User: The target is an RNA polymerase sigma-70 region 2 domain-containing protein from Streptomyces, possibly just one domain of it: MKSTDTPARRPGSLDDLLVKVGRGDRDAFGQLYDRITPLLLSRRQVGGATPDEAADQVRAGLVRLWRDAPGYPPGSGAMAWIWHHSHP

The starting design is a 93-residue minibinder: SKKKEKEAKKIQKAFKKLLERLKKEGLIDPDEVVKEVRKAFKKVEKNNKENFRKILLKFEVYVIILVEEGDEDDIESLVKEFVERFKRAIESA

Predicted structure:
Amino acid sequence: MKSTDTPARRPGSLDDLLVKVGRGDRDAFGQLYDRITPLLLSRRQVGGATPDEAADQVRAGLVRLWRDAPGYPPGSGAMAWIWHHSHP
Amino acid sequence: SKKKEKEAKKIQKAFKKLLERLKKEGLIDPDEVVKEVRKAFKKVEKNNKENFRKILLKFEVYVIILVEEGDEDDIESLVKEFVERFKRAIESA
Repeated sequence: MKSTDTPARRPGSLDDLLVKVGRGDRDAFGQLYDRITPLLLSRRQVGGATPDEAADQVRAGLVRLWRDAPGYPPGSGAMAWIWHHSHP
Repeated sequence: SKKKEKEAKKIQKAFKKLLERLKKEGLIDPDEVVKEVRKAFKKVEKNNKENFRKILLKFEVYVIILVEEGDEDDIESLVKEFVERFKRAIESA
């Protein structure tokens, strides 16, 4: 049964994935990883990081994102929140 | 091919050795796990750097998360899953 009475959340949205990640859902984290990591790597390389430096920085940022996700306020703007919480 | 099979076996052997060391010592430092995995993959990455980097980065993030949450028993399952992902990446190159 799909939950349609939660208007701020849609299945598979970044908001839905991030809420699940905050609850410890590792499958949701893997899906989130796949969607955002190319953008996070690009951010580092545009900022001047070598490919190896970018990978190290993104790894640290993704670990931080996992740690911070329990504090994500549902419906508050997932991409902006991810952007600010995925720095090393 | 025989070259791809040799590469996959080197990866699998390196992960087995890492797991045996972690179990024997009883202490898991995620930074040391990352260093050992990267060392093993330097020997394999020549022909498939981009694909291996994507898979390797995901593995490294999950190892750190599992260790920090005290779910170290899950590392063996993670290793088995990612060995298969690496084998697939080698075969598809």

Where do they meet?

Reply: Mainly along binder helix 3, which covers a helical patch containing the target's Phe29, Tyr33, Leu62, Val63 and Trp66, bordered by its Arg26, Asp34, Arg59 and Arg67. Every structure and outcome here comes from computation rather than measurement.

User: Each candidate alters the best binder so far, the parent sequence. Binder Glu68 forms a salt bridge with target Arg67. Does leucine in place of Glu68 compromise recognition?

Reply: Yes, predicted recognition is compromised, so the parent sequence stays. Leucine only grazes target Val63 and Arg67, probably leaving a greasy side chain with little to bury against.

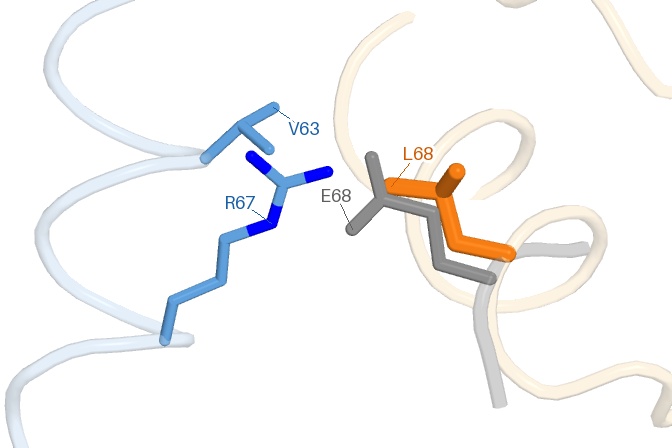
Leucine in place of Glu68 near target Val63 and Arg67, with the old side chain gray, the new one orange and target residues blue. Dashes in these pictures mark polar contacts in a single prediction; some don't hold up in repeat predictions, and the text doesn't count them.

User: Val34, on binder helix 2, just brushes target Arg59. Should tyrosine in place of Val34 be avoided?

Reply: Yes, predicted binding drops, and valine stays. The ring rests against target Arg59, but binder Tyr62 loses its packing with target Arg26, so the added bulk may disturb the fit elsewhere.

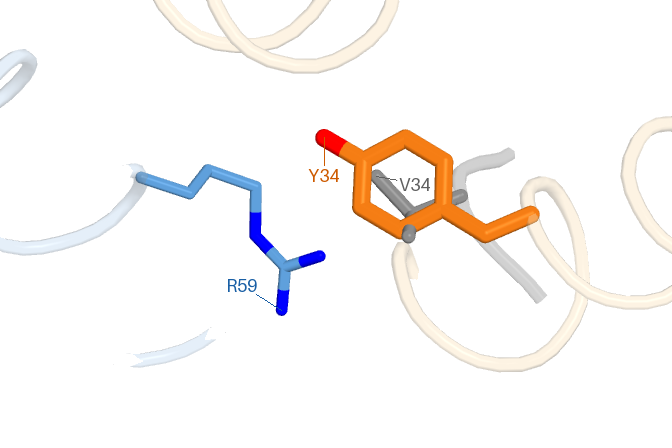
Tyrosine in place of Val34, beside target Arg59.

User: Binder Val61 sits against target Phe29, Arg59 and Leu62. Characterise the binding outcome of leucine in place of Val61.

Reply: Essentially unchanged predicted binding, so it isn't kept. Leucine also reaches target Tyr33 and Val63, but binder Tyr62 and Glu69 give up contacts, including the latter's salt bridge to target Arg26. Gains and losses seem to cancel.

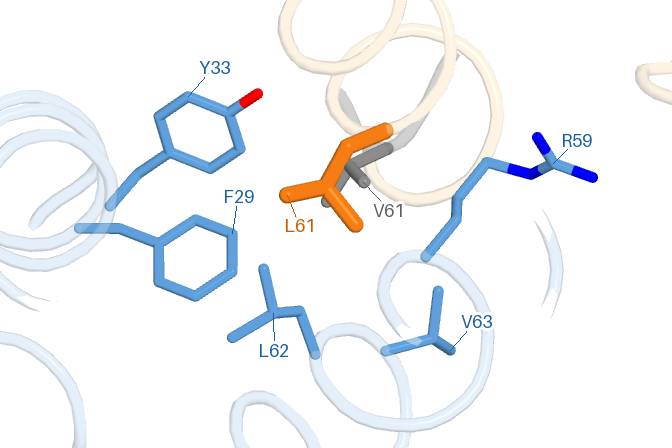
Leucine in place of Val61, among target Phe29, Tyr33, Arg59, Leu62 and Val63.

User: With serine in place of Glu68, the partner of target Arg67, would you call the binder stronger or weaker?

Reply: Neither; it is predicted to be comparable, and the parent sequence stands. Serine makes no lasting target contact, so the salt bridge looks dispensable. Leucine's penalty here more likely reflects its hydrophobic bulk.

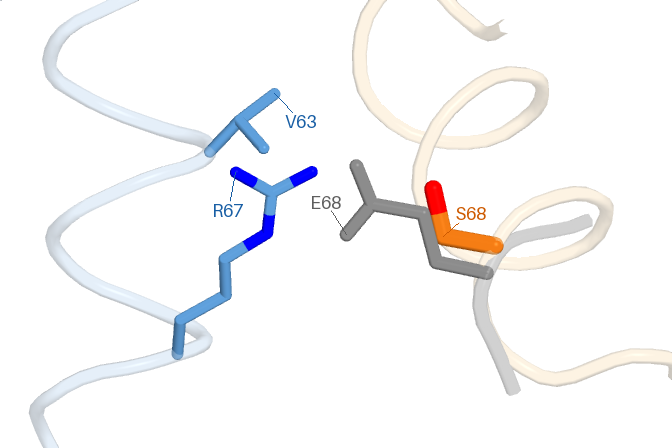
Serine in place of Glu68, near target Val63 and Arg67.

User: Binder Tyr62 lies against target Arg26 and Phe29 and hydrogen-bonds to the backbone of Arg26 and Gly30. Does arginine in place of Tyr62 compromise recognition?

Reply: Yes, severely in the prediction, so tyrosine stays. Arginine finds no stable contact, and binder Leu57 parts from target Tyr33. Removing the ring and bringing positive charge near target Arg26 probably both hurt.

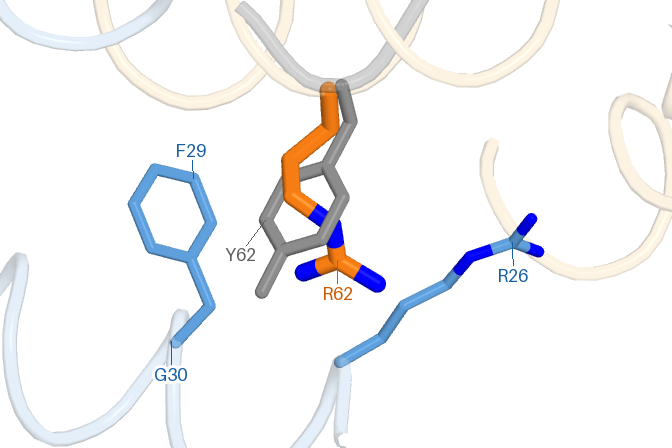
Arginine in place of Tyr62, with target Arg26, Phe29 and Gly30.

User: Binder Leu57 touches target Tyr33 and Arg59, while Val61 touches target Phe29, Arg59 and Leu62. Should tyrosine in place of Leu57 with glutamine in place of Val61 be avoided?

Reply: Yes, predicted binding drops sharply, and neither is kept. No reliable bound arrangement emerges. Crowding by tyrosine or burial of a polar amide could be responsible, but their effects can't be separated.

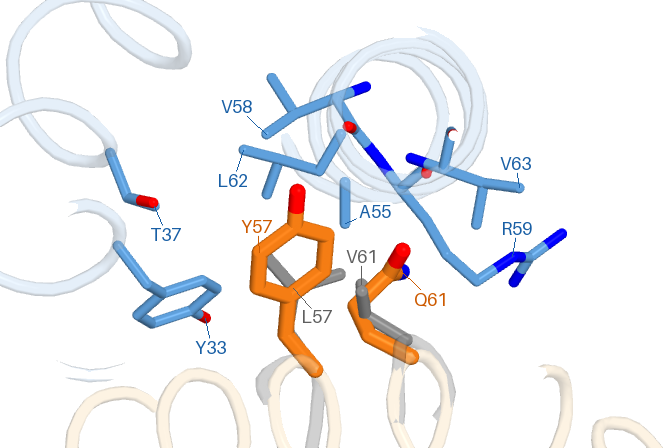
Tyrosine in place of Leu57 and glutamine in place of Val61, overlaid on the parent sequence's pose near target Tyr33, Arg59 and Leu62.

User: Binder Val37 has no persistent target contact, and Glu60 pairs with target Arg59. Characterise isoleucine in place of Val37 with phenylalanine in place of Glu60.

Reply: Greatly impaired predicted binding, so both are discarded. The complex is too uncertain to read contacts from. Phenylalanine cannot form the salt bridge, but isoleucine might also upset the binder's own packing.

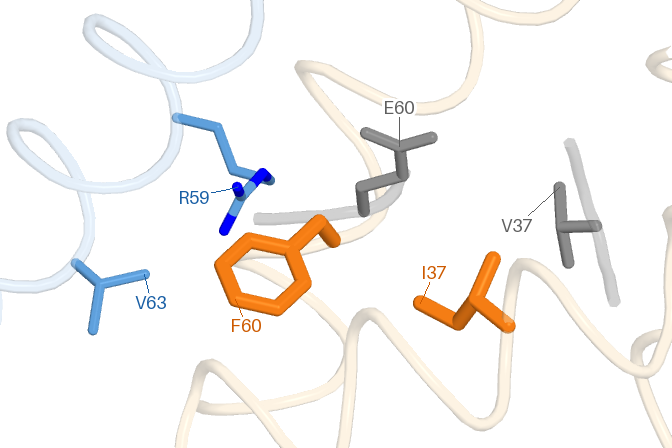
Phenylalanine in place of Glu60 and isoleucine in place of Val37, with target Arg59 and Val63.

User: Take tyrosine in place of Glu60, which pairs with target Arg59, and tryptophan in place of Tyr62, which contacts target Arg26, Phe29 and Gly30. Stronger or weaker?

Reply: Neither; modelled binding is comparable, and the parent sequence stays. Tyr60 leans on target Arg59, while Trp62 keeps the packing without the backbone hydrogen bonds. Binder Arg53 gains contact with target Pro51 and Ala55 as some contacts with target Tyr33 and Gly30 fade. Packing can apparently stand in for those polar bonds.

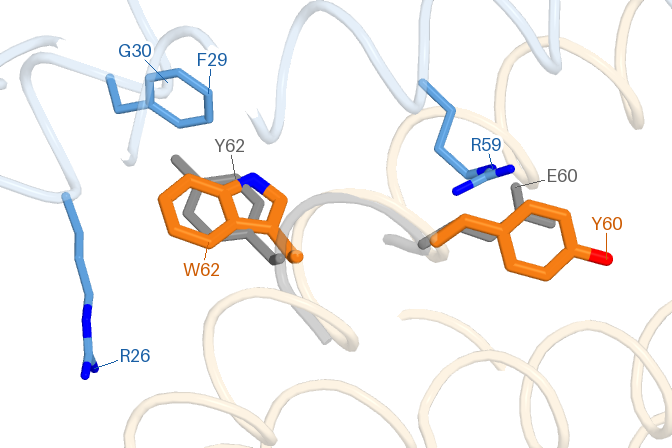
Tryptophan in place of Tyr62 and tyrosine in place of Glu60, with target Arg26, Phe29, Gly30 and Arg59.

User: Binder Ile65 nestles against target Phe29 and Trp66. Does valine in place of Ile65, with aspartate in place of Glu60 opposite target Arg59, compromise recognition?

Reply: Yes, computed recognition suffers badly, and the pair is dropped. Valine touches target Trp66 but misses Phe29, and aspartate touches target Arg59 without a salt bridge. Both side chains may be too short, though neither is tested alone.

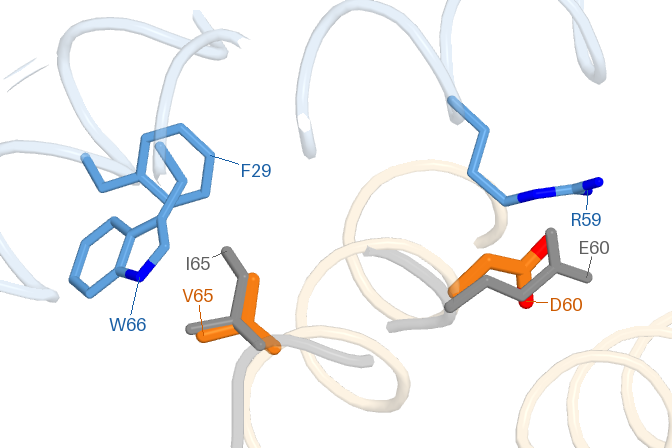
Valine in place of Ile65 and aspartate in place of Glu60, with target Phe29, Arg59 and Trp66.

User: Binder Lys58 lies along target Gly30 and Tyr33 and forms a salt bridge with Asp34. Should tryptophan in place of Lys58 be avoided when combined with aspartate in place of Glu60, target Arg59's partner?

Reply: Yes, expected binding falls steeply, so the parent sequence holds. There is no trustworthy pose. Tryptophan gives up the charge that suits target Asp34 and may crowd Gly30, but the binder's new aspartate could share the blame.

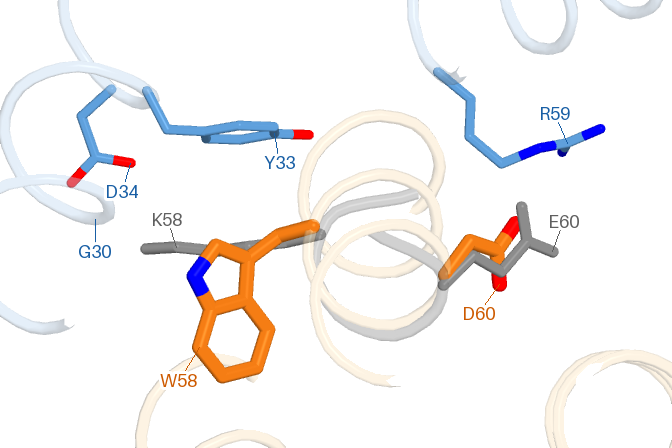
Tryptophan in place of Lys58 and aspartate in place of Glu60, with target Gly30, Tyr33, Asp34 and Arg59.

User: Binder Lys54 makes a backbone hydrogen bond to target Tyr33, and Asp74 a salt bridge to target Arg26. Characterise leucine in place of Lys54 with serine in place of Asp74.

Reply: Improved predicted binding, and this candidate becomes the parent sequence. Leucine keeps the backbone bond, serine hydrogen-bonds to target Arg26, and binder Tyr62 stops packing against that arginine. These contacts don't explain the gain, and neither substitution can take sole credit.

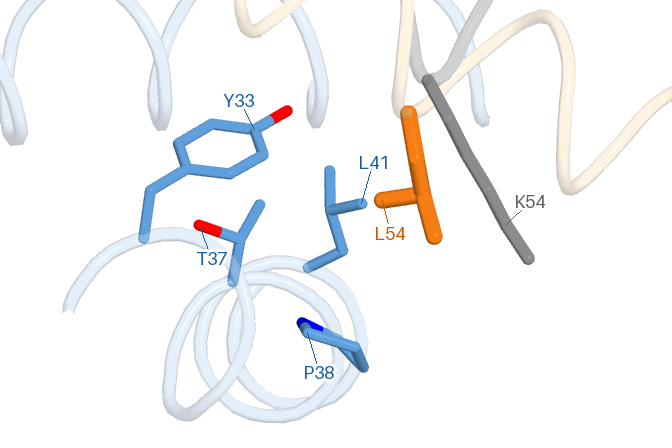
Leucine in place of Lys54, near target Tyr33, Thr37, Pro38 and Leu41.

User: Ala14, on binder helix 1, has no regular target contact. Would valine in place of Ala14 give a stronger or weaker binder?

Reply: Stronger, by prediction, and it is carried forward. Valine is also away from the target, although binder Val34 now settles against target Arg59. Better packing within the binder is a possible, indirect cause.

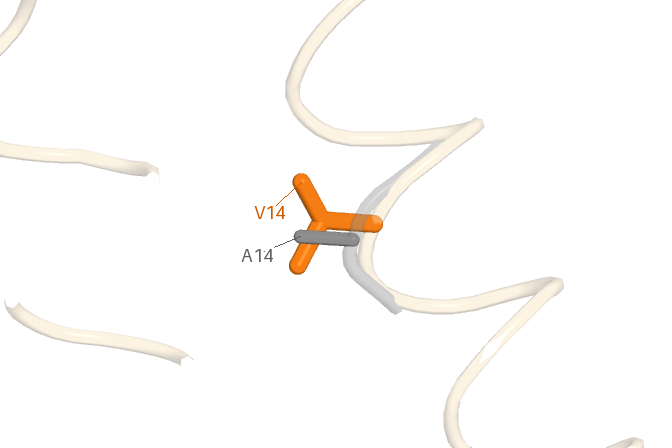
Valine in place of Ala14, with no target residue close enough to draw.

User: Binder Glu50 skims target Leu41, and Glu68 still pairs with target Arg67. Does tyrosine in place of Glu50 with threonine in place of Glu68 compromise recognition?

Reply: No, predicted recognition is about the same, and neither is adopted. Neither new residue holds on to the target, while the bond from binder Ser74 to target Arg26 shows up again. Position 68 once more seems to accept a small polar residue.

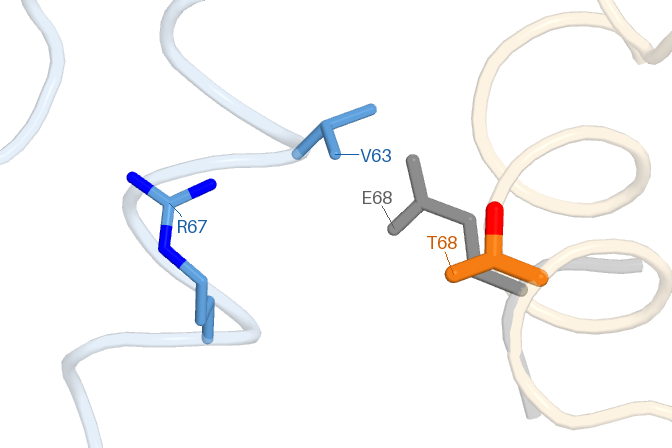
Threonine in place of Glu68, near target Val63 and Arg67.

User: Binder Leu57 now contacts target Tyr33, Leu41, Val58 and Arg59. Should phenylalanine in place of Leu57 be avoided alongside methionine in place of Glu68, target Arg67's partner?

Reply: Yes, modelled binding drops a long way, so the parent sequence stays. Phenylalanine trades target Leu41 for Thr37 and Ala55, methionine meets target Val63, and binder Leu54 loses its bond to target Tyr33. The ring may shift the helix, or methionine may repeat leucine's problem at position 68.

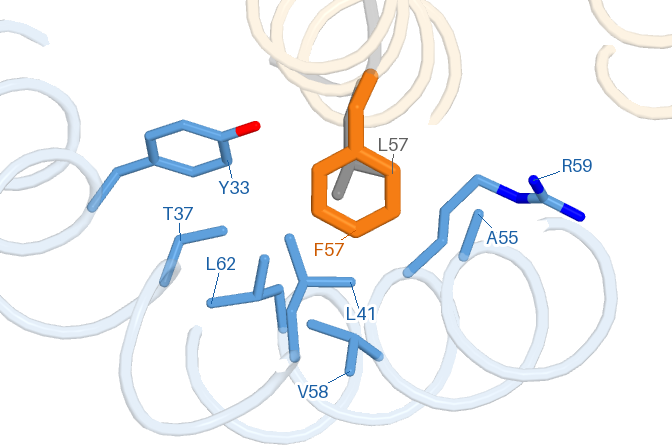
Phenylalanine in place of Leu57, among target residues including Tyr33, Thr37, Leu41, Ala55 and Val58.

User: Binder Glu60 pairs with target Arg59, while Glu69 pairs with target Arg26 and hydrogen-bonds to Trp66. Characterise leucine in place of Glu60 with glutamine in place of Glu69.

Reply: Unchanged binding, as computed, so neither is retained. Leucine lies against target Arg59, and glutamine hydrogen-bonds to target Arg26 but leaves Trp66. Binder Arg53 gains contacts while Val34 and Leu54 lose theirs. Neutral partners seem able to serve these arginines.

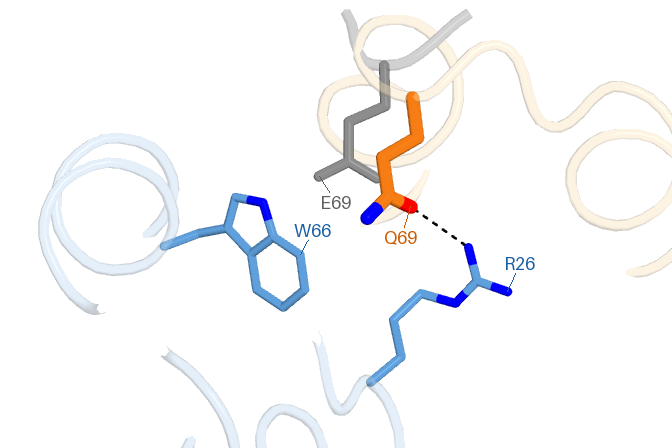
Glutamine in place of Glu69, with target Arg26 and Trp66.

User: Binder Tyr62 covers target Phe29 and Gly30 and bonds to the backbone there, and Leu66 touches target Arg26. With leucine in place of Tyr62 and tyrosine in place of Leu66, is the binder stronger or weaker?

Reply: Neither; predicted binding is comparable, and the parent sequence remains. The new leucine still reaches target Phe29, and the new tyrosine rests on target Arg26. Hydrophobic contact from binder position 62 appears to matter more than its hydrogen bonds.

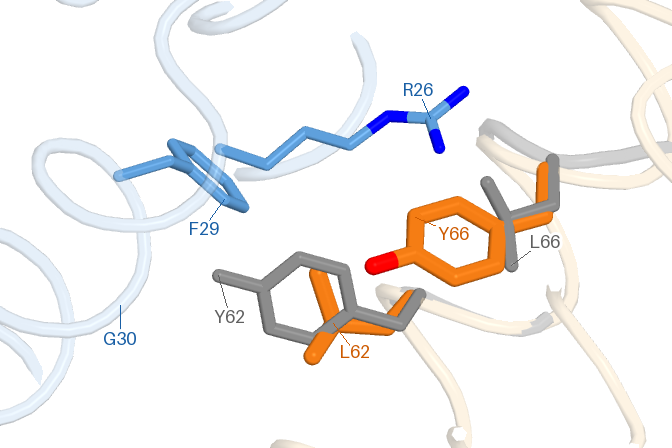
Leucine in place of Tyr62 and tyrosine in place of Leu66, with target Arg26, Phe29 and Gly30.

User: Binder Lys2 and Val79, on helices 1 and 4, make no sustained target contact. Does phenylalanine in place of Lys2 with isoleucine in place of Val79 compromise recognition?

Reply: No, predicted recognition improves, and both join the parent sequence. Neither engages the target, though binder Ser74 regains its hydrogen bond to target Arg26. That bond also appears in a neutral candidate, so the contacts leave the gain unexplained.

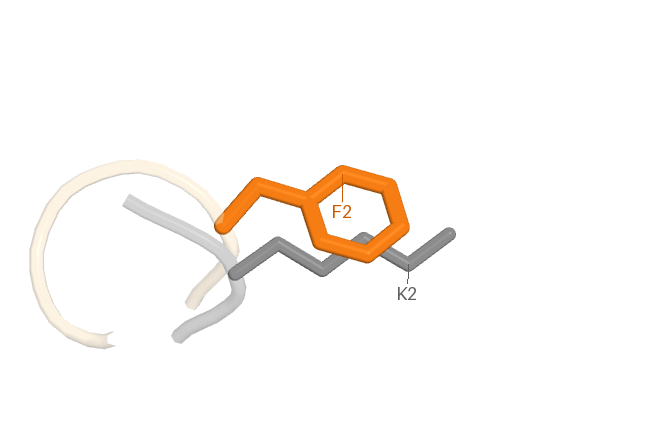
Phenylalanine in place of Lys2, with no target residue near enough to show.

User: Binder Gln12 and Arg85, on those same helices, also lack steady target contacts. Should lysine in place of Gln12 with lysine in place of Arg85 be avoided?

Reply: Not necessarily; the pair is predicted to be neutral and isn't kept. Neither lysine engages the target, and exchanging polar residues away from the interface probably changes little.

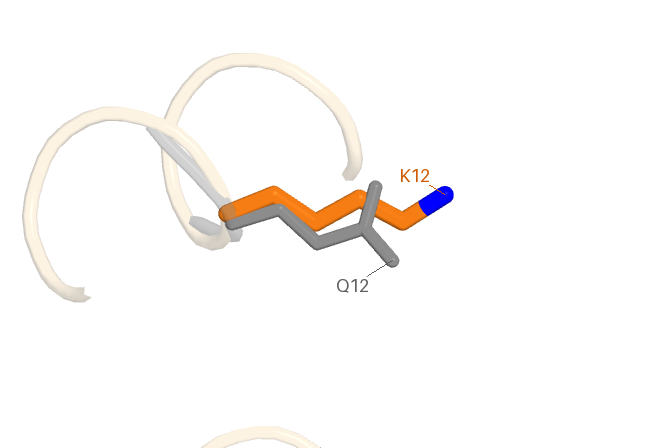
Lysine in place of Gln12, with no target residue within drawing range.

User: Which design comes out best overall?

Reply: The one with phenylalanine in place of Lys2, valine in place of Ala14, leucine in place of Lys54, serine in place of Asp74 and isoleucine in place of Val79: SFKKEKEAKKIQKVFKKLLERLKKEGLIDPDEVVKEVRKAFKKVEKNNKENFRLILLKFEVYVIILVEEGDEDSIESLIKEFVERFKRAIESA

It is predicted to bind far better than the starting design, with a confidently modelled interface.

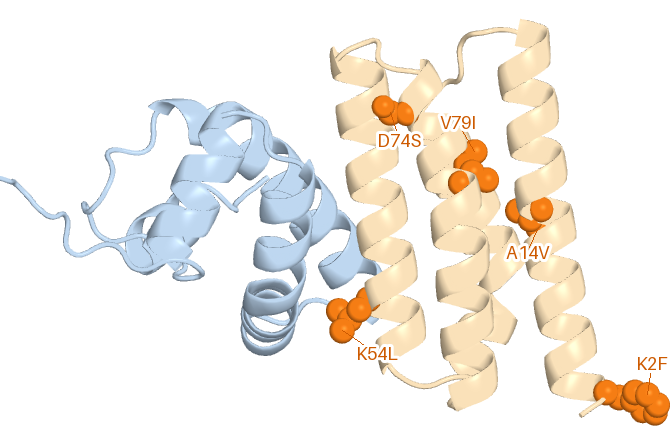
The final complex, with the target pale blue, the binder pale orange and side chains that differ from the start as orange spheres.

User: What does this target want from a binder?

Reply: The predictions favor a hydrophobic face on helix 3, where binder Leu57, Val61, Tyr62, Ile64 and Ile65 cover the target's Phe29, Tyr33, Leu62, Val63, Trp66 and Arg59. Position 61 tolerates leucine, and position 62 accepts tryptophan or leucine in the pairings tried.

Around that face, they favor binder Lys58 opposite target Asp34, and acidic or hydrogen-bonding residues at binder positions 69, 71 and 74 around target Arg26. Position 60 can apparently meet target Arg59 through either charge or packing, and position 68 suits glutamate or a small polar residue. The gains come from the rim and from hydrophobic substitutions outside the interface, with the central residues left intact.

The predictions argue against arginine at binder position 62, tyrosine at 34 and leucine at 68. With less certainty, because the evidence comes from paired substitutions, they also disfavor aromatic rings at 57 or 58, glutamine at 61, aspartate or phenylalanine at 60, and a shorter side chain at 65.